User: A phenylalanine surrounded by mostly acidic side chains marks this site on a CBS domain-containing protein from Nitrospirota.

The target sequence is: MKVKSQEVGQIRLAKPRFVKEYESAFDIAAELLDSGHAAIPVVTREGRVIGMVNDRDLLRVLPGPRRLEEIKAKEIMSRVPVMIDEETSLAEASKIMEDLQLQRLPVVREGILIGTITRHDLLRARLDWGMGVWE

The starting 67-residue minibinder is: MSIEEILSNPDYKSVLELAKEYVKEEGDMSDEEILDKIRKGLLVYGASIDDFTEEQKKEMVKYVKEQ

In silico complex, binder last:
Amino acid sequence: MKVKSQEVGQIRLAKPRFVKEYESAFDIAAELLDSGHAAIPVVTREGRVIGMVNDRDLLRVLPGPRRLEEIKAKEIMSRVPVMIDEETSLAEASKIMEDLQLQRLPVVREGILIGTITRHDLLRARLDWGMGVWE
Amino acid sequence: MSIEEILSNPDYKSVLELAKEYVKEEGDMSDEEILDKIRKGLLVYGASIDDFTEEQKKEMVKYVKEQ
């Protein structure tokens, strides 16, 4: 019998997408456009998540007098990012996404960004689990 | 299109200059990583890396690696 864990750490996560704290709103825009994501985590040089920037944050600054290249990620990021760790259950991750109307959450290990989990990842894990074909 | 001609476009120049600053901050980056940074930056101006020849891509990476 094959039993899969119901924790985030037991599923394969895509390589994380992020911007560094010293990068600019220009770099955030580039990442959002390339990824198609609505938000991106901001990390330290060491990879510690310190904030999030979403597309609405960028849209708010676009009409202003400053160029995107001049605006640091730290200046516009939310400093209370919603994130989960590897020990978070898939059910809990799903509830957080539903309650906050989020499509994805950053996944951390001791504060260091290790991946992103999406609603698609949760669906895949549940289908794999329900079919009983993966370890 | 020569590197001088590429740099005459302010959007392209902005992308390359920002990539250069990023390389200085990060230190050692591969050509692939640099090209990827350029590619992403071009998206902000609605441009595609595919509009450049392989020679032009090499020239852009070379420019970005210069101090």
């Amino acid at each position: 019998m094959k039993v899969k864990s119901q924790e985030v750490g037991q599923i394969r996560l895509a390589k994380p997408r992020f911007v560094k704290e010293y990068e600019s709103a220009f770099d955030i825009a580039a990442e959002l456009l390339d990824s198609g994501h609505a938000a991106i985590p901001v990390v330290t040089r060491e990879g510690r998540v310190i904030g999030m920037v979403n597309d609405r944050d960028l849209l708010r600054v676009l009409p202003g007098p400053r160029r995107l290249e001049e605006i640091k990620a730290k200046e516009i990021m939310s400093r209370v990012p919603v994130m989960i760790d590897e020990e978070t259950s898939l059910a809990e991750a799903s509830k957080i996404m539903e309650d906050l109307q989020l499509q994805r959450l950053p996944v951390v290990r001791e504060g260091i960004l290790i991946g992103t989990i999406t609603r698609h990842d949760l669906l895949r894990a549940r289908l794999d689990w329900g079919m009983g074909v993966w370890e | 299109m020569s590197i001088e001609e590429i740099l005459s476009n302010p959007d392209y120049k902005s992308v390359l200059e920002l990539a250069k600053e990023y390389v200085k901050e990060e230190g050692d980056m591969s050509d692939e990583e640099i090209l990827d940074k350029i590619r992403k930056g071009l998206l902000v101006y609605g441009a595609s890396i595919d509009d450049f020849t392989e020679e032009q891509k090499k020239e852009m990476v070379k420019y970005v690696k210069e101090q």

How do they fit together?

Reply: Every structure and outcome here is predicted, and none is measured. The binder uses its second and third helices, with its Leu18, Val44 and Tyr45 gathered around target Phe26 and its charged side chains forming salt bridges nearby. Each round alters the working design, meaning the best so far.

User: Could S14E/R39F boost the binder's affinity?

Reply: No, predicted binding falls sharply. Binder Ser14 hydrogen-bonds to target Glu69 and binder Arg39 pairs with target Asp34, whereas the variant has no reliable placement. Facing an acid with another acid could hurt, as could losing the salt bridge, but their shares are unknown.

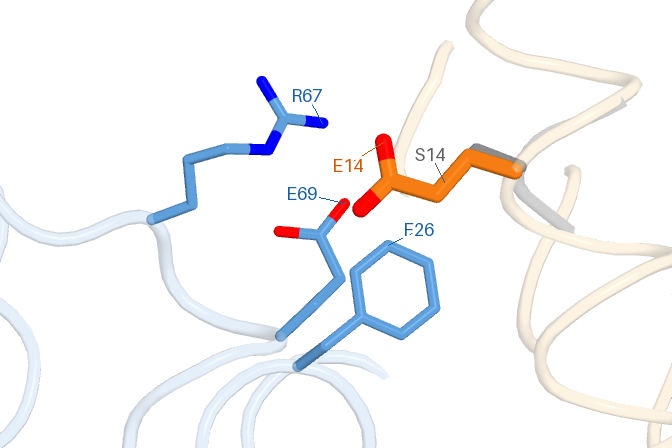
S14E is overlaid on the earlier pose, with the old side chain gray, the new one orange, and target Phe26, Arg67 and Glu69 blue. In every panel, a dashed line is a polar contact in that particular model; the text follows the consensus of the predictions, so the two can differ.

User: How would you characterise the impact of E25H on the bound state?

Reply: The modelled complex is greatly destabilised. Binder Glu25, on helix 2, rests against target Tyr22 and holds target Arg45 through a salt bridge and a backbone hydrogen bond. With histidine, no convincing complex emerges, perhaps because the negative charge is gone.

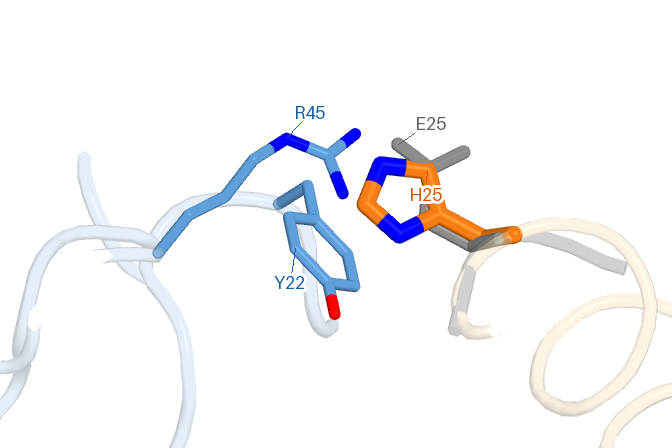
E25H is overlaid on the earlier pose beside target Tyr22 and Arg45.

User: True or false: compared with the working design, Y22H changes binding very little.

Reply: True, as predicted. Binder Tyr22 lies against target Tyr22 and Glu23. Histidine keeps a ring against both and adds a hydrogen bond to that glutamate, without clear benefit. The starting design stays.

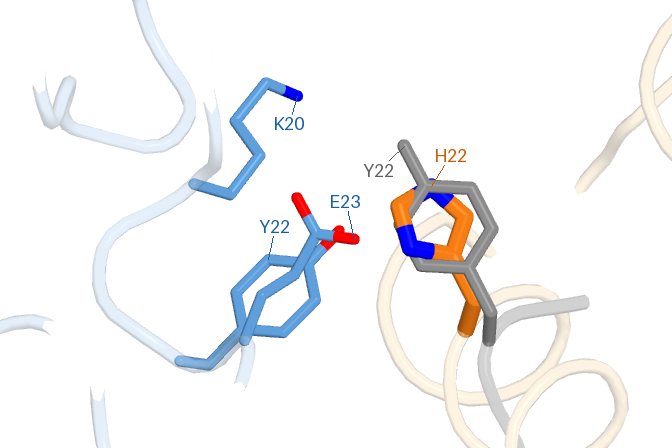
Y22H appears with target Lys20, Tyr22 and Glu23.

User: Would E26V/K37P outcompete the working design?

Reply: No, it is predicted to lose badly. Binder Glu26 pairs with target Lys20 and hydrogen-bonds to target Tyr22, while binder Lys37 bridges target Glu23 and Asp27. The variant lacks both charges and cannot be placed with confidence. Proline may also distort helix 3, though neither substitution is tested alone.

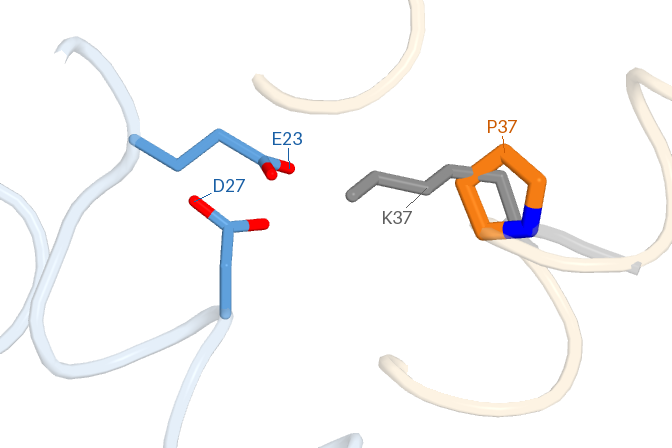
K37P is superimposed on the earlier pose near target Glu23 and Asp27.

User: What would you expect from K40I?

Reply: Expect much weaker binding. Binder Lys40, on helix 3, lies along target Glu31 and Asp34 and forms a salt bridge with the former, despite the positive target Arg17 nearby. Isoleucine leaves the docking uncertain, suggesting that the bridge outweighs that repulsion.

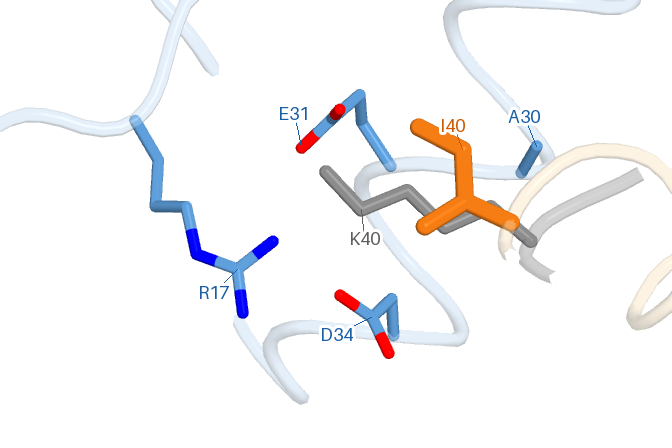
K40I is shown among target Arg17, Ala30, Glu31 and Asp34.

User: Could E25D strengthen binding?

Reply: No, predicted binding stays about level, so the substitution is not kept. Aspartate retains the contact with target Tyr22 and the backbone hydrogen bond to target Arg45, but loses the packing and salt bridge with that arginine. The bridge itself seems dispensable, though the histidine result suggests an acid still suits this spot.

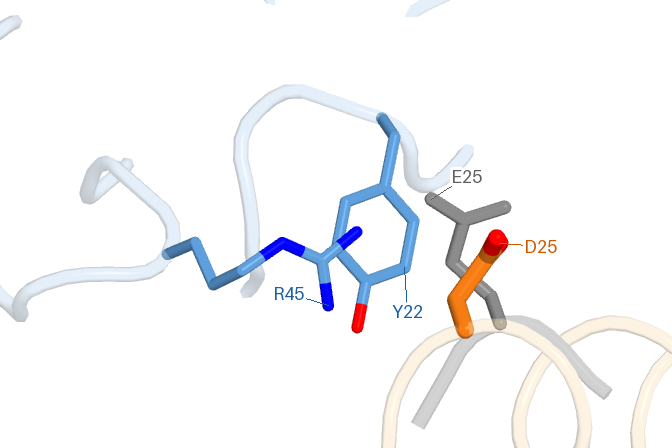
E25D appears beside target Tyr22 and Arg45.

User: How does S14T affect the bound state?

Reply: It is strongly stabilised in the prediction, and this variant becomes the working design. On helix 2, serine's hydrogen bond to target Glu69 gives way to threonine packing against the same residue, and binder Glu26 gains packing against target Tyr22. The added methyl group may seat the helix more snugly.

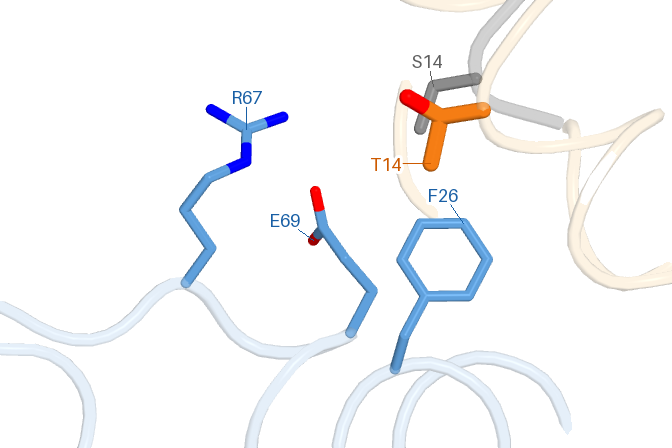
S14T is shown with target Phe26, Arg67 and Glu69.

User: True or false: adding E17D/A47K makes little difference to binding.

Reply: False; computed binding improves, and both substitutions join S14T in the working design. Neither binder position 17, on helix 2, nor 47, in a loop, touches the target consistently before or after. The contacts do not explain the gain, and either change could be responsible.

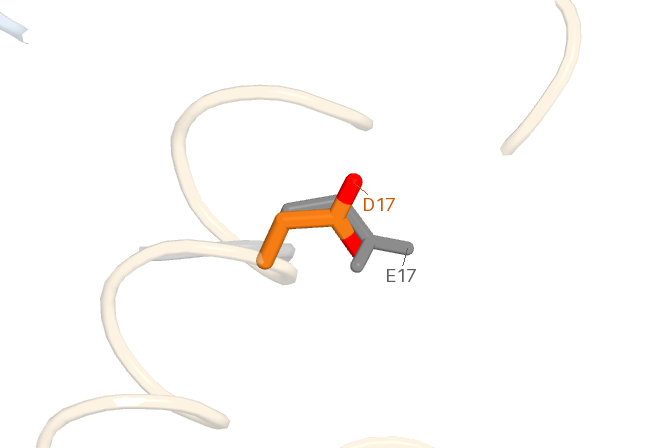
E17D is shown with no target residue close enough to draw.

User: Would E26Q/K40Y beat this working design for the target?

Reply: No, it is expected to lose by a wide margin. The substitutions remove the charges linking binder Glu26 to target Lys20 and binder Lys40 to target Glu31, and no dependable arrangement results. This round alone cannot divide the blame.

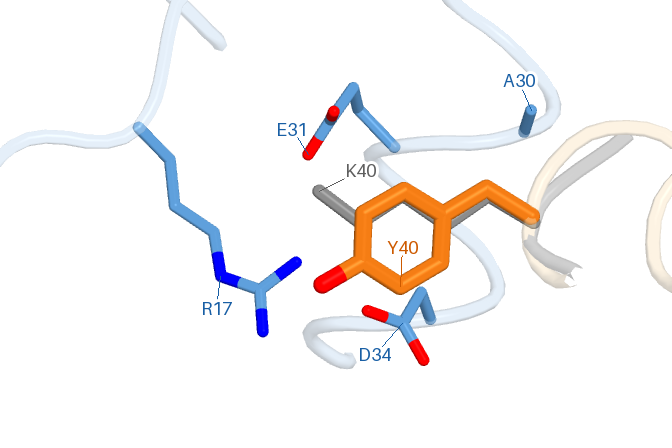
K40Y is overlaid on the earlier pose among target Arg17, Ala30, Glu31 and Asp34.

User: What should I expect from K40Y alone?

Reply: Expect far weaker binding again. Even with binder Glu26 intact, the variant finds no settled position, so replacing the lysine is enough to do harm. Tyrosine cannot reproduce the salt bridge to target Glu31, which plausibly explains why.

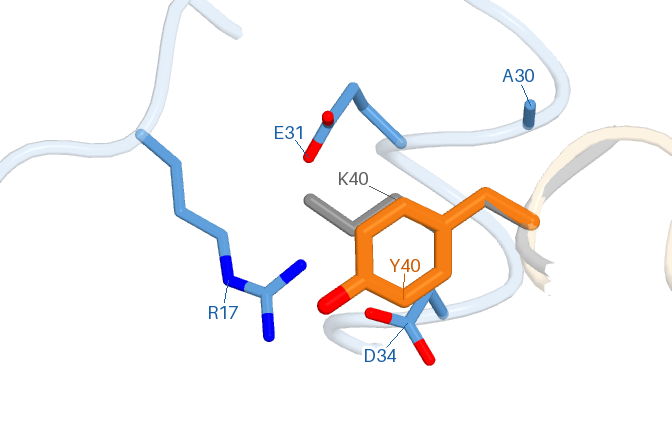
K40Y alone is superimposed on the earlier pose near target Arg17, Ala30, Glu31 and Asp34.

User: Could Y22F/K40R raise affinity?

Reply: No, predicted affinity drops steeply. The binder ring facing target Tyr22 and Glu23 loses its hydroxyl, the positive group facing target Glu31 grows bulkier, and the new contacts cannot be read reliably. Charge alone may not suffice at binder position 40, but the missing hydroxyl could equally be the cause.

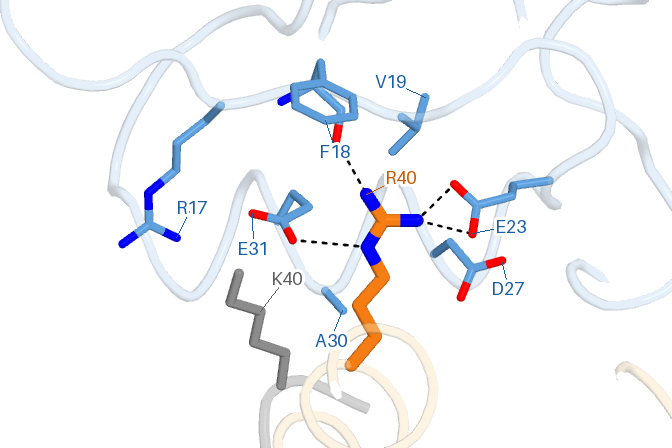
K40R appears with target residues including Arg17, Glu23, Asp27 and Glu31.

User: How would you describe the effect of G41F on the complex?

Reply: The modelled complex is destabilised. Binder Gly41, on helix 3, only grazes target Phe26 and Ala30, while phenylalanine presses against both and against target Asp27. However, binder Lys37 loses its bridge to that aspartate, and binder Thr14 and Glu26 lose their packing against target Glu69 and Tyr22, respectively. The ring probably acts as a wedge.

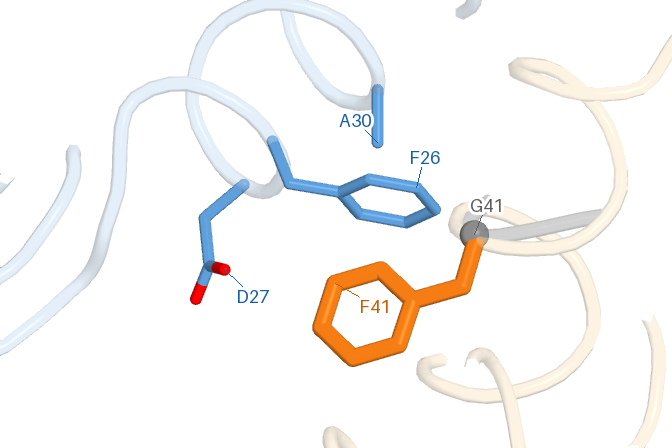
G41F is shown against target Phe26, Asp27 and Ala30.

User: True or false: L18Q/Y22D leaves binding much as it is.

Reply: False; predicted binding deteriorates severely. Binder Gln18 keeps leucine's contacts with target Phe26 and Glu69 and adds a hydrogen bond to target Ser24. Binder Asp22 gives up the ring's packing and sits near the like charges of target Glu23 and Asp27. The packing gained with S14T also disappears. Repulsion is a likely contributor, though a polar glutamine beside target Phe26 may cost something too.

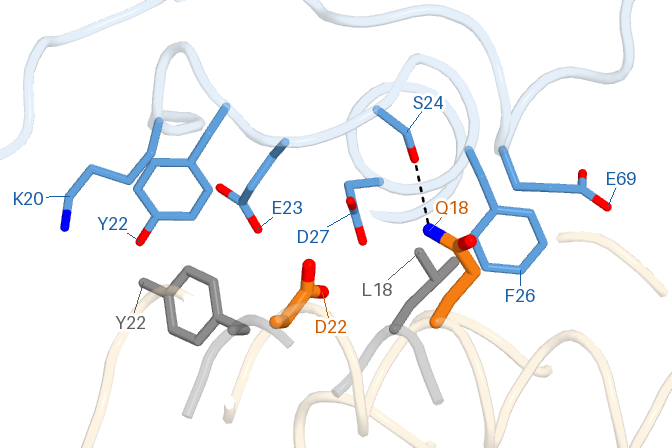
L18Q/Y22D appears with target residues including Tyr22, Glu23, Ser24, Phe26, Asp27 and Glu69.

User: Would Y22H/E59D outcompete the working design?

Reply: Plausibly not; they are predicted to be evenly matched, so the working design stays. Binder His22 hydrogen-bonds to target Tyr22 and Glu23 but keeps packing only against the former, and binder Leu43 loses contact with target Leu33. Binder position 59, on helix 4, makes no lasting contact with either acid in place.

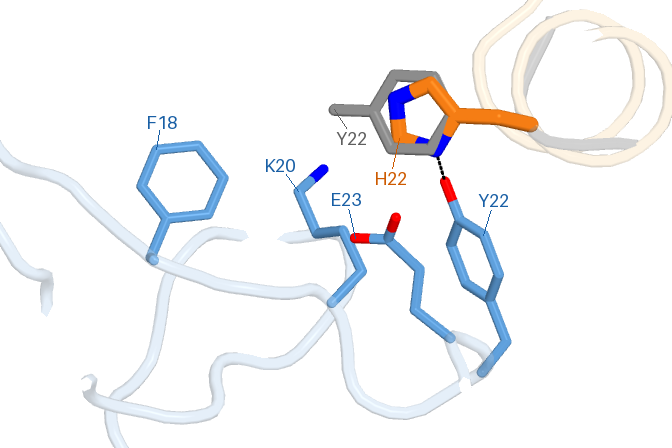
Y22H is shown beside target Phe18, Lys20, Tyr22 and Glu23.

User: What would you expect if V15A/R39K were applied?

Reply: Expect much weaker binding. Binder Val15 brushes target Phe26, and alanine loses that touch. Binder Lys39 preserves arginine's salt bridge to target Asp34, but binder Thr14 no longer rests against target Glu69. These modest shifts do not fully explain so large a drop or single out either substitution.

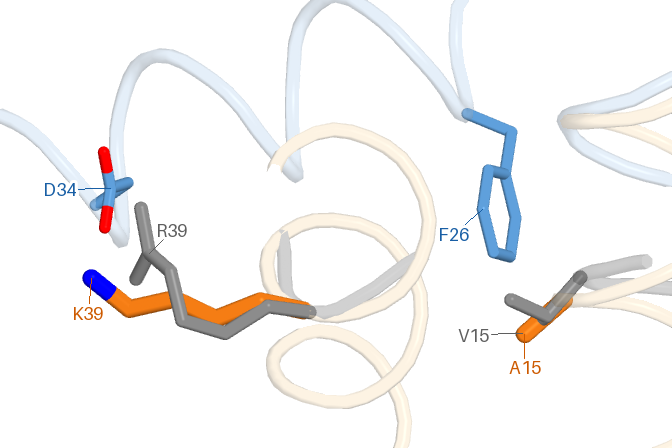
V15A/R39K appears with target Phe26 and Asp34.

User: Could K40N boost binding?

Reply: No, computed binding is far poorer. Asparagine is short and neutral, so it cannot replace lysine's salt bridge to target Glu31, and the binder's placement becomes doubtful. Together with isoleucine and tyrosine, it suggests that neither bulk nor polarity makes up for the charge.

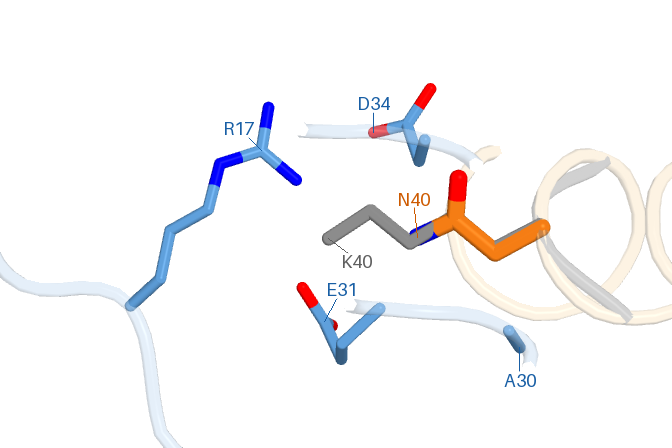
K40N is overlaid on the earlier pose among target Arg17, Ala30, Glu31 and Asp34.

User: Which design comes out best overall?

Reply: The one carrying S14T/E17D/A47K, which has a confidently modelled interface and is predicted to bind far better than the start.

Its sequence is: MSIEEILSNPDYKTVLDLAKEYVKEEGDMSDEEILDKIRKGLLVYGKSIDDFTEEQKKEMVKYVKEQ

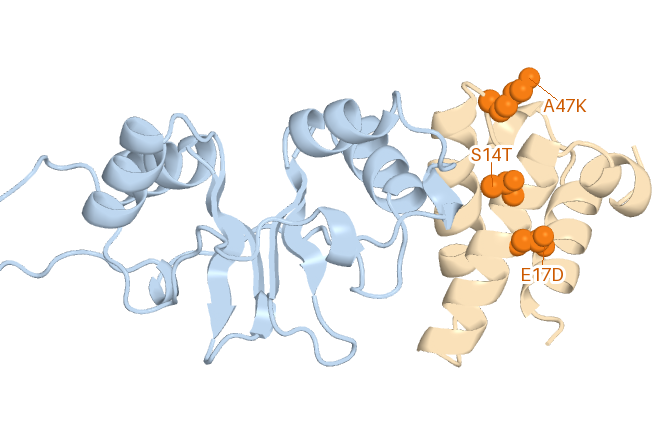
The whole final complex shows the target in pale blue and the binder in pale orange, with side chains changed from the start as orange spheres.

User: So what does this target want from a binder?

Reply: The predictions favor a close-fitting nonpolar centre with matched charges around it. Binder Leu18, Val44 and Tyr45 cover target Phe26, and binder Leu43 lies against target Leu33 and Asp34, although none is varied alone. The clearest single gain is threonine at binder position 14, against target Glu69.

On helix 3, they favor positive side chains: binder Lys37 for target Glu23 and Asp27, binder Arg39 for target Asp34 and, best supported, binder Lys40 for target Glu31. On helix 2, they favor either acid at position 25 facing target Arg45, glutamate at 26 facing target Lys20, and tyrosine or histidine at 22. The evidence for binder positions 26, 37 and 39 comes only from paired substitutions.

They argue against a neutral residue at binder position 40, histidine at 25, a bulky ring at 41 and probably an acid at 22. An added contact is not necessarily a gain, especially when it displaces those already there.